Nanobody variants against an ATP-cone domain

The target was the ATP-cone domain of 2-phosphoglycerate kinase from Methanopyrus kandleri.

Target sequence: RRIRVKSRHYEMPFSRGVLARSLTAIGVEPHKAYEIALKIKEELQDEGIEEISTDELADIIRTKLEEIDETLAERYELWRRIKKREE

Starting nanobody, numbered sequentially along its chain: QVQLQESGGGLVQPGGSLRLSCAASGFTISSGAFYWVRQAPEKGLEWVSTILGRLDTVYYKDSVKGRFTVSRDNAKNTLYLQMNSLKPEDAAQYYCAKADRVRISDGVPTGELDYRGQGTQVTVSS

Here is the predicted structure of the unmutated complex.
Amino acid sequence: RRIRVKSRHYEMPFSRGVLARSLTAIGVEPHKAYEIALKIKEELQDEGIEEISTDELADIIRTKLEEIDETLAERYELWRRIKKREE
Amino acid sequence: QVQLQESGGGLVQPGGSLRLSCAASGFTISSGAFYWVRQAPEKGLEWVSTILGRLDTVYYKDSVKGRFTVSRDNAKNTLYLQMNSLKPEDAAQYYCAKADRVRISDGVPTGELDYRGQGTQVTVSS
């Protein structure tokens, strides 16, 4: 079942590829980035999530990255805040 | 069969504390989204908090942050709402609830809540 991600400006389906590219932008090796993105997708599906906000999704991603590497989670949060400011 | 049963309500003075329980049967609380909602007389349902079981994330209505804490005991398949520093505006019938499909925005459910119990009454008066 498709997961929808909503912001104040638009709605789009959750994309494992988009998430993986975001992770490579902060220094995650590409094949590991896709593995992390797949795991996050699977956990959202197991929770039964059909619709979630961009901010909620970002918090979930940050939490999962903390389980792997606290520095990675901090890079993700900084990267996300920079991207939000540019929008 | 899916059932939710709330307990632990009562009468307290302003500033007092209560701990509500929500016993679940027919499903496990280890995954899915679960909600505390409340209803005062002649008012609609008001969202209080959300807990995501698998993602282990909790959201609170702003007016209860710092005073209410959601927790759970997976072994007893029970959710809890610890309510401290209770105010007259917290008086309501409290329900725990579950939805088959999780649709949330900033923790607030935006879809229907498919299951809830009979509720437990919280009364705050001097």
């Amino acid at each position: 079942r498709r997961i929808r991600v909503k912001s104040r400006h638009y709605e789009m389906p959750f994309s494992r590829g988009v998430l993986a590219r975001s992770l490579t932008a902060i220094g995650v090796e590409p094949h590991k980035a896709y593995e992390i993105a797949l795991k996050i997708k699977e956990e959202l599906q197991d929770e039964g999530i059909e619709e979630i906000s961009t901010d909620e999704l970002a918090d979930i991603i940050r939490t999962k990255l903390e389980e792997i590497d606290e520095t990675l989670a901090e890079r993700y949060e900084l990267w996300r805040r920079i991207k939000k400011r540019e929008e | 069969q899916v059932q939710l049963q709330e307990s632990g309500g009562g009468l307290v003075q302003p500033g007092g504390s209560l701990r509500l329980s929500c016993a679940a049967s027919g499903f496990t609380i280890s995954s899915g989204a679960f909600y505390w909602v409340r209803q005062a007389p002649e008012k609609g349902l008001e969202w209080v908090s959300t807990i995501l079981g698998r993602l282990d994330t909790v959201y609170y209505k702003d007016s209860v942050k710092g005073r209410f804490t959601v927790s759970r005991d997976n072994a007893k398949n029970t959710l809890y709402l610890q309510m401290n520093s209770l105010k007259p505006e917290d008086a309501a019938q409290y329900y725990c609830a579950k939805a088959d499909r999780v649709r949330i925005s900033d923790g607030v459910p935006t879809g229907e809540l498919d299951y809830r119990g009979q509720g437990t009454q919280v009364t705050v008066s001097s």

All structures and binding effects here were computed, and experiments would be needed to confirm them.

1. V102L/I104K, in CDR3 of the starting nanobody, was predicted to impair binding severely. V102 had made backbone hydrogen bonds with target G48, E50 and E51 and rested against G48 and I49. I104 had paired with the backbone of target E51 and lain against E56. The variant could not be placed reliably, perhaps because a longer side chain at 102 or a charge at 104 disturbed this close pairing.

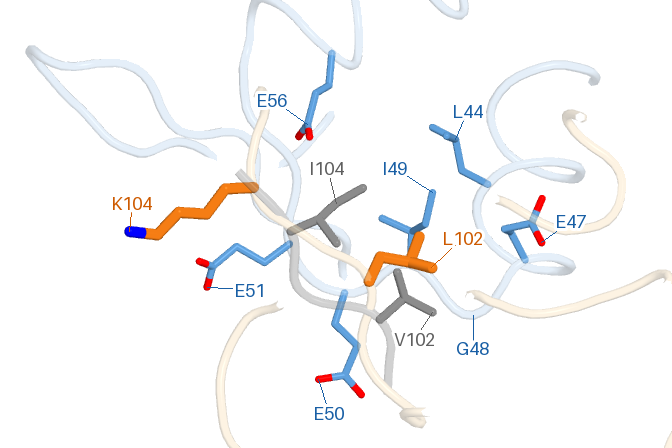
V102L/I104K laid onto the earlier pose near target G48, I49, E50, E51 and E56, with old side chains gray, new ones orange and target residues blue. These views use one predicted model apiece and draw its polar contacts as dashes; the discussion ignores those that don't recur across predictions.

2. With V102W/I104K, the nanobody was far less likely to bind, by the model. No dependable pose replaced the original backbone pairing with target G48, E50 and E51. Tryptophan may have been too bulky, but both variants so far contained I104K, so the effect of enlarging V102 could not be separated out.

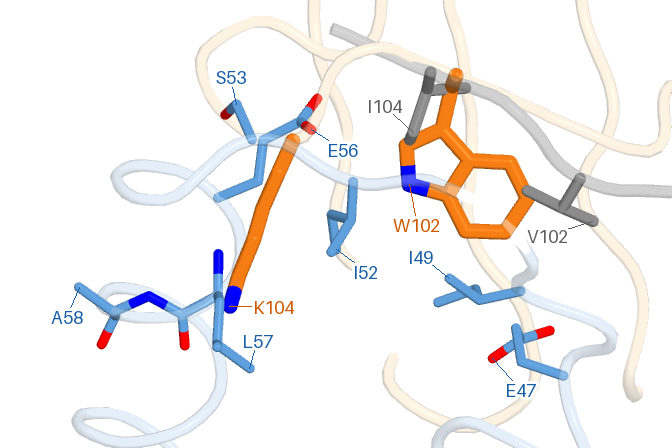
V102W/I104K superimposed on the earlier pose, near target E47, I49, I52 and E56.

3. T110N, in CDR3, was predicted to be neutral. Threonine had only grazed target E51, whereas the asparagine amide formed a hydrogen bond with it. A peripheral bond like this may gain little over bonding to water. The starting design remained the current lead.

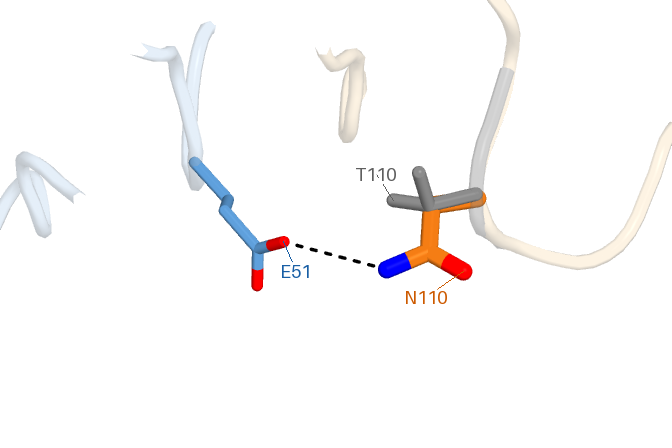
T110N beside target E51.

4. Y59F/R101Q, spanning CDR2 and CDR3, was predicted to be deleterious. F59 lay against target E56 as tyrosine had. Q101 still touched target E50 but lacked arginine's salt bridge, while binder L52 gained contact with target I60. Losing a positive charge beside an acidic residue seemed the likelier cause, although the changes came together.

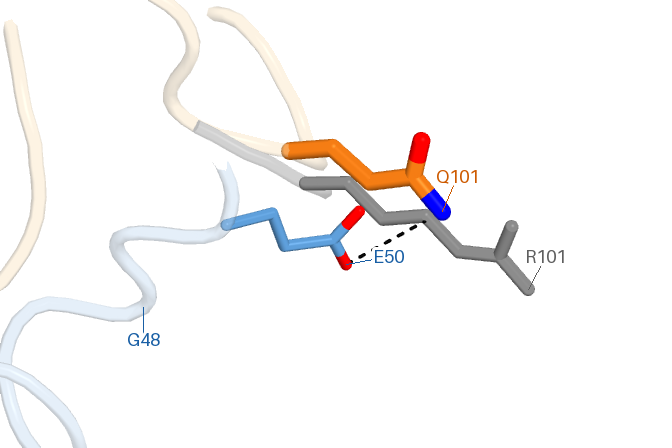
R101Q beside target G48 and E50.

5. The CDR2 and CDR3 pair Y59F/R103H was predicted to be harmless, but was not kept. F59 again stayed against target E56. Histidine replaced the salt bridge from R103 to target E50 with hydrogen bonds and packing to both E50 and E51, which may have compensated. The tolerance of Y59F here also pointed toward R101Q as the costly change in variant 4.

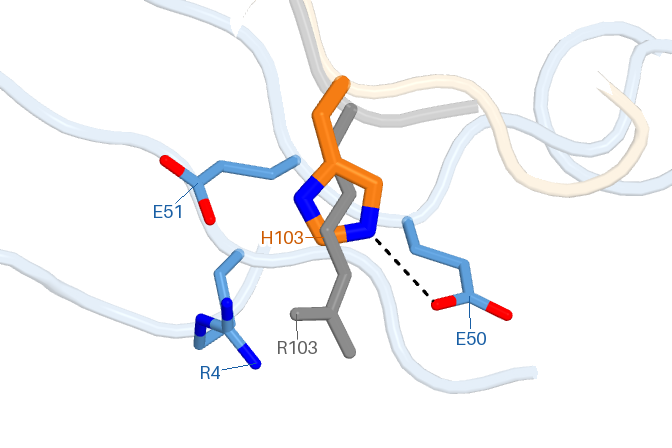
R103H with target R4, E50 and E51.

6. T110I, in CDR3, was predicted to be harmful. Threonine had been in marginal contact with target E51, and the isoleucine variant had no well-defined pose. Since asparagine had been tolerated, this position may prefer a polar group near the glutamate, though so faint a contact explained little.

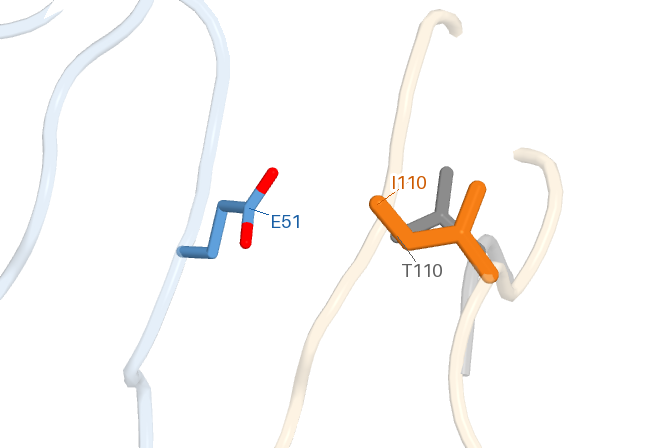
T110I next to target E51.

7. T57I/S105L, in CDR2 and CDR3, was predicted to improve binding and became the current lead. T57 had made no stable contact, but I57 settled against target D59 and I60. L105, like serine, only brushed target S53 and E56. Binder L55 gained contact with target T63, and binder Y59 a hydrogen bond to target D59, while binder L52, G53 and R54 lost contacts around target D46 and E47. Added hydrophobic packing at 57 was a plausible explanation, but neither change was tried alone.

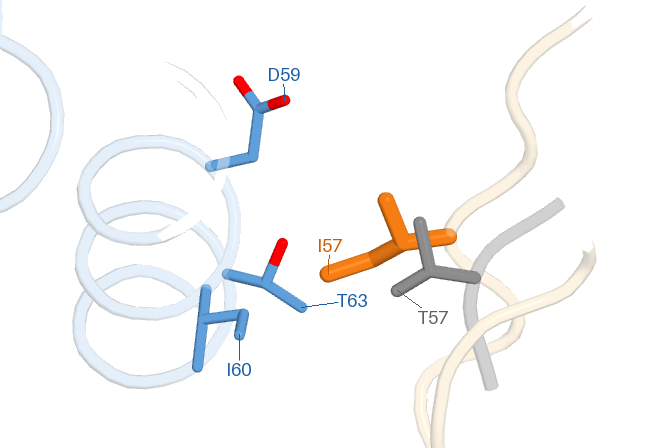
T57I with target D59, I60 and T63.

8. Adding V58I in CDR2 was predicted to leave binding about unchanged. Neither valine nor the slightly larger isoleucine engaged the target consistently, so the extra carbon presumably had nothing to bury against it. The current lead kept valine.

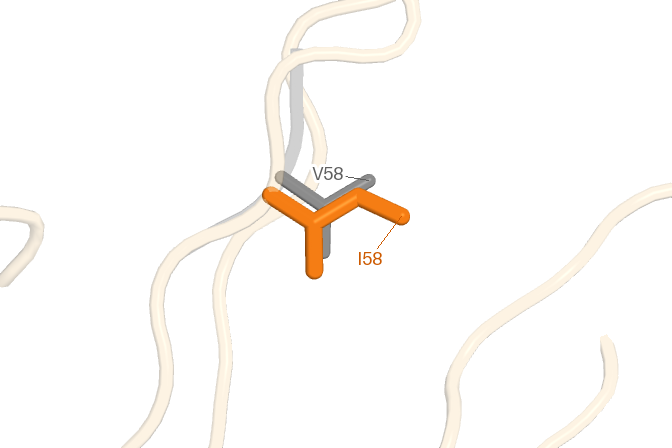
V58I, with no target residue near enough to be shown.

9. The CDR1 change A33K was predicted to be strongly deleterious. Alanine had made no lasting target contact, yet with lysine no reliable complex emerged. A long, charged side chain may not have fitted where a methyl group had been, even near an acidic target surface.

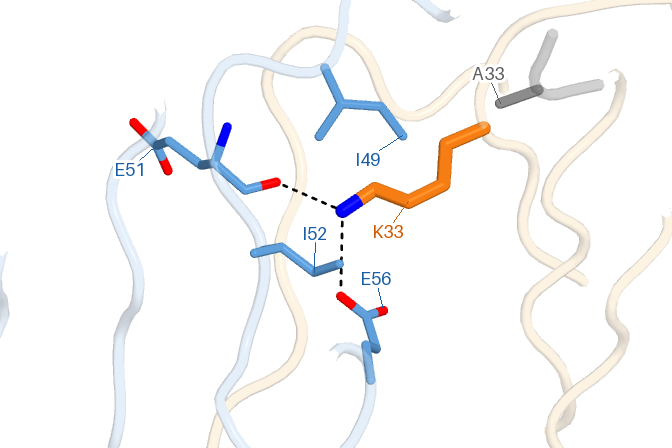
A33K near target I49, E51, I52 and E56.

10. R103Y/I104Q, in CDR3, made the nanobody much less likely to bind, by the model. R103 had formed a salt bridge with target E50, and I104 had lain against target I52 and E56 while pairing with the E51 backbone. The variant's placement was uncertain. Histidine had been tolerated at 103, whereas every variant with a polar residue at 104 had fared badly, suggesting a need for hydrophobicity there without clearing tyrosine of blame.

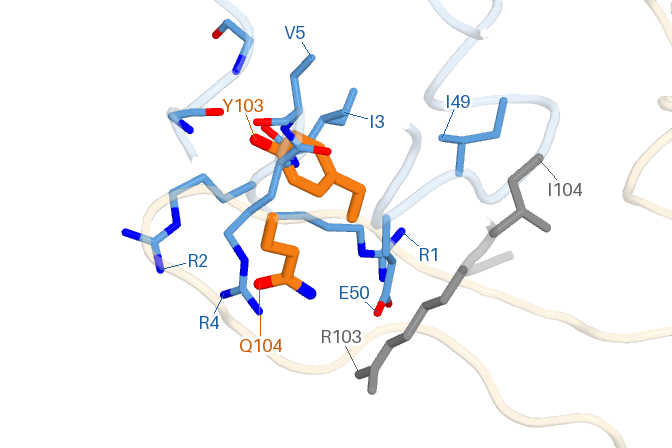
R103Y/I104Q laid onto the earlier pose, with target residues including R4, I49 and E50.

11. L105P, in CDR3, was predicted to impair binding. Leucine had only skimmed target S53 and E56, whereas proline met target E51 and made backbone hydrogen bonds with S53. Binder R54 and L55 gained interactions with target D46 and E47, respectively, but L55 lost target T63 and binder I104 lost target E56. The contacts did not clearly explain the result, though proline's rigid ring may have strained the loop.

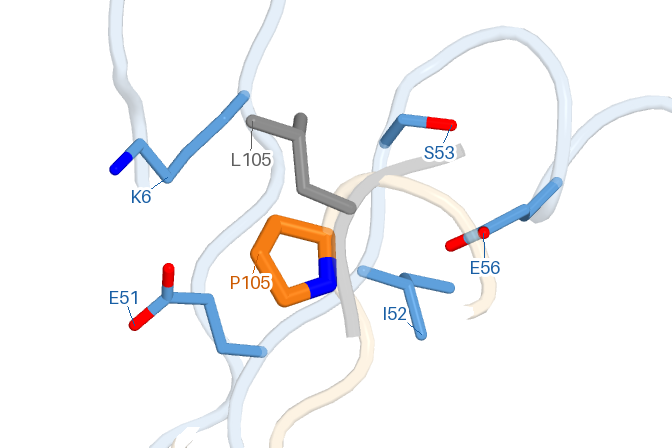
L105P among target K6, E51, I52, S53 and E56.

12. D56G, in CDR2, was predicted to be beneficial and was carried into the current lead. Neither residue made a persistent target contact, so the effect was probably indirect. Removing a negative charge may have eased repulsion from the acidic site, or glycine may have let the loop adopt a more favorable shape.

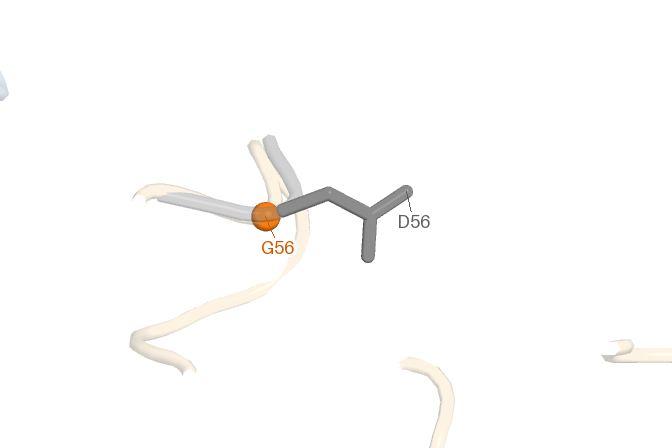
D56G, with no target residue close enough to draw.

13. Together, V58I/R103K/V108P, in CDR2 and CDR3, were predicted to be helpful, and all three entered the current lead. The salt bridge from position 103 moved from target E50 to E51, while positions 58 and 108 still lacked stable contacts. Binder L52 and G53 regained contact with target E47, although binder L52 lost target I49 and I60, L55 lost target T63, and R54 approached the like-charged target K39. The shorter lysine may have suited E51, or proline may have steadied CDR3. Only V58I had been tried alone, with a neutral prediction.

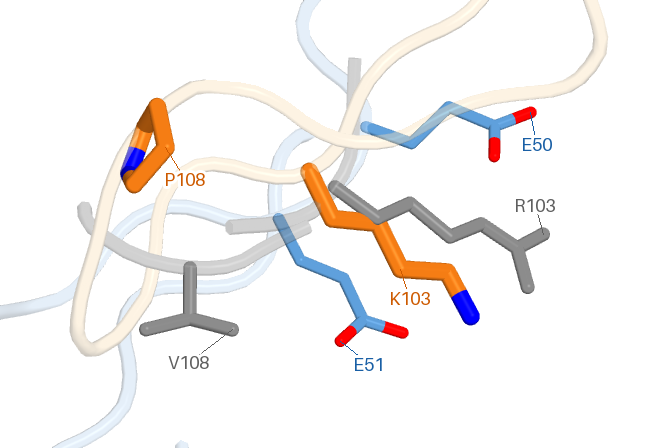
R103K and V108P, with target E50 and E51.

14. S31D/L105S, in CDR1 and CDR3, was predicted to be very harmful. S31 had lightly touched target D46 and E47, whereas aspartate made no stable contact, and a backbone hydrogen bond to E47 passed from binder G32 to A33. In the current lead, L105 had come to rest against target K6, E51 and I52, with a backbone hydrogen bond to S53. Serine touched and hydrogen-bonded to E51 alone. Charge repulsion at 31, lost packing at 105, or both could have been responsible.

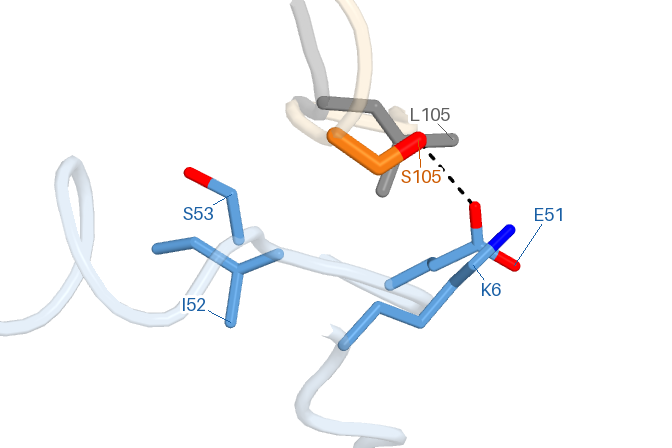
L105S with target K6, E51, I52 and S53.

15. The CDR3 exchange I104L/L105I was predicted to be neutral and was not retained. L104 preserved the backbone pairing with target E51 and S53 and the packing against I52 and E56, though not I49. I105 lay against target E51, I52 and S53, without leucine's K6 contact or S53 hydrogen bond. Binder D106 also approached the like-charged target D55. Hydrophobic character and size appeared to matter more here than exact branching.

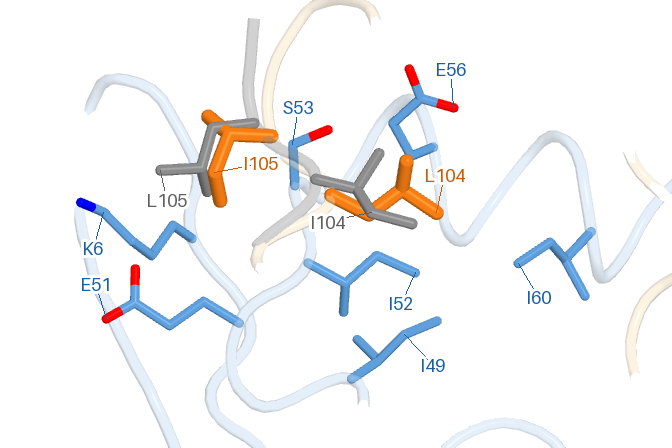
I104L/L105I near target K6, I49, E51, I52, S53 and E56.

16. R54Y/K103R, in CDR2 and CDR3, was predicted to impair binding greatly. Tyrosine lay along target E43, D46 and E47 and kept the backbone hydrogen bond to E47. It removed the unfavorable proximity of like charges at target K39, but also the salt bridge to D46. Arginine at 103 returned that position's bridge from target E51 to E50. Because earlier leads had carried R103, the lost D46 bridge was a likely contributor, though the reversion could have shared the cost.

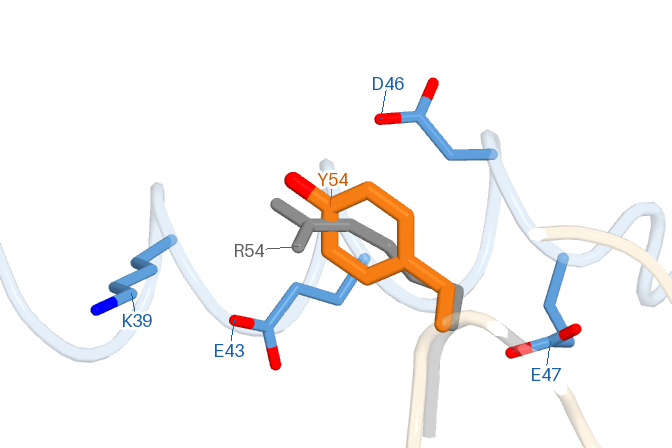
R54Y beside target K39, E43, D46 and E47.

17. By the model, R54H/Y59R/K103Y, across CDR2 and CDR3, was far less likely to bind. The changes removed the side chains that had formed salt bridges to target D46 and E51, along with the tyrosine that had touched and hydrogen-bonded to target E56. No trustworthy pose was obtained. Weaker charge pairing was a reasonable inference, since histidine is mostly uncharged at neutral pH, but no single change could be blamed.

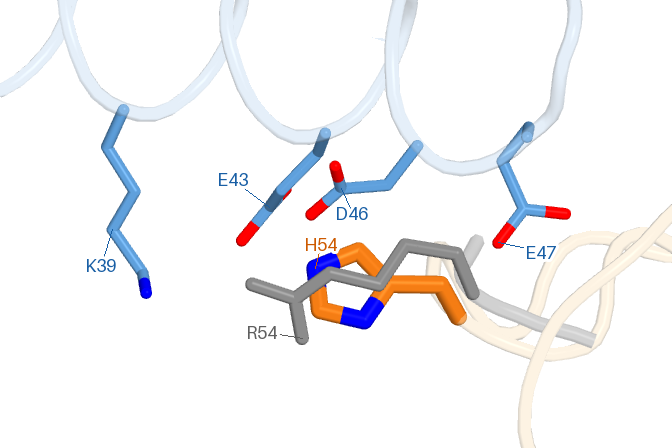
R54H near target K39, E43, D46 and E47.

The best design overall was variant 13, which carried D56G/T57I/V58I/R103K/S105L/V108P. It had a confidently modelled interface and was predicted to bind far better than the starting nanobody.

Final sequence: QVQLQESGGGLVQPGGSLRLSCAASGFTISSGAFYWVRQAPEKGLEWVSTILGRLGIIYYKDSVKGRFTVSRDNAKNTLYLQMNSLKPEDAAQYYCAKADRVKILDGPPTGELDYRGQGTQVTVSS

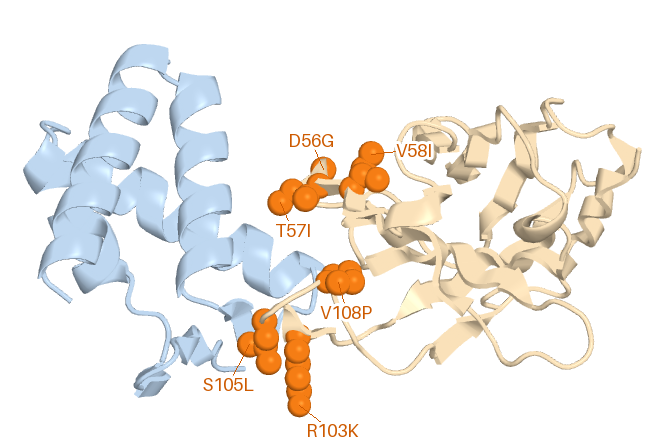
The final complex, with the target pale blue, the nanobody pale orange and side chains that differ from the start as orange spheres.

The predictions favored a binder that paired its CDR3 backbone with the target's loop and strand from G48 to S53, supported by medium-sized hydrophobic side chains: valine at 102, and isoleucine or leucine at 104 and 105. Around these, they favored positive charges matched to particular acids, with binder R54 at target D46, R101 at target E50 and K103 at target E51, although 103 had also tolerated histidine. In CDR2, binder L55 and I57 covered target I60, an aromatic ring at 59 lay against target E56, and glycine was preferred to aspartate at binder position 56. Backbone groups from CDR1 and CDR2 held target E47.

The predictions disfavored lysine at binder position 33, proline at 105 and isoleucine at 110. On the weaker evidence of combined changes, they also argued against enlarging 102, placing polar residues at 104 or 105, adding an acid at 31, or giving up the arginines at 54 and 101.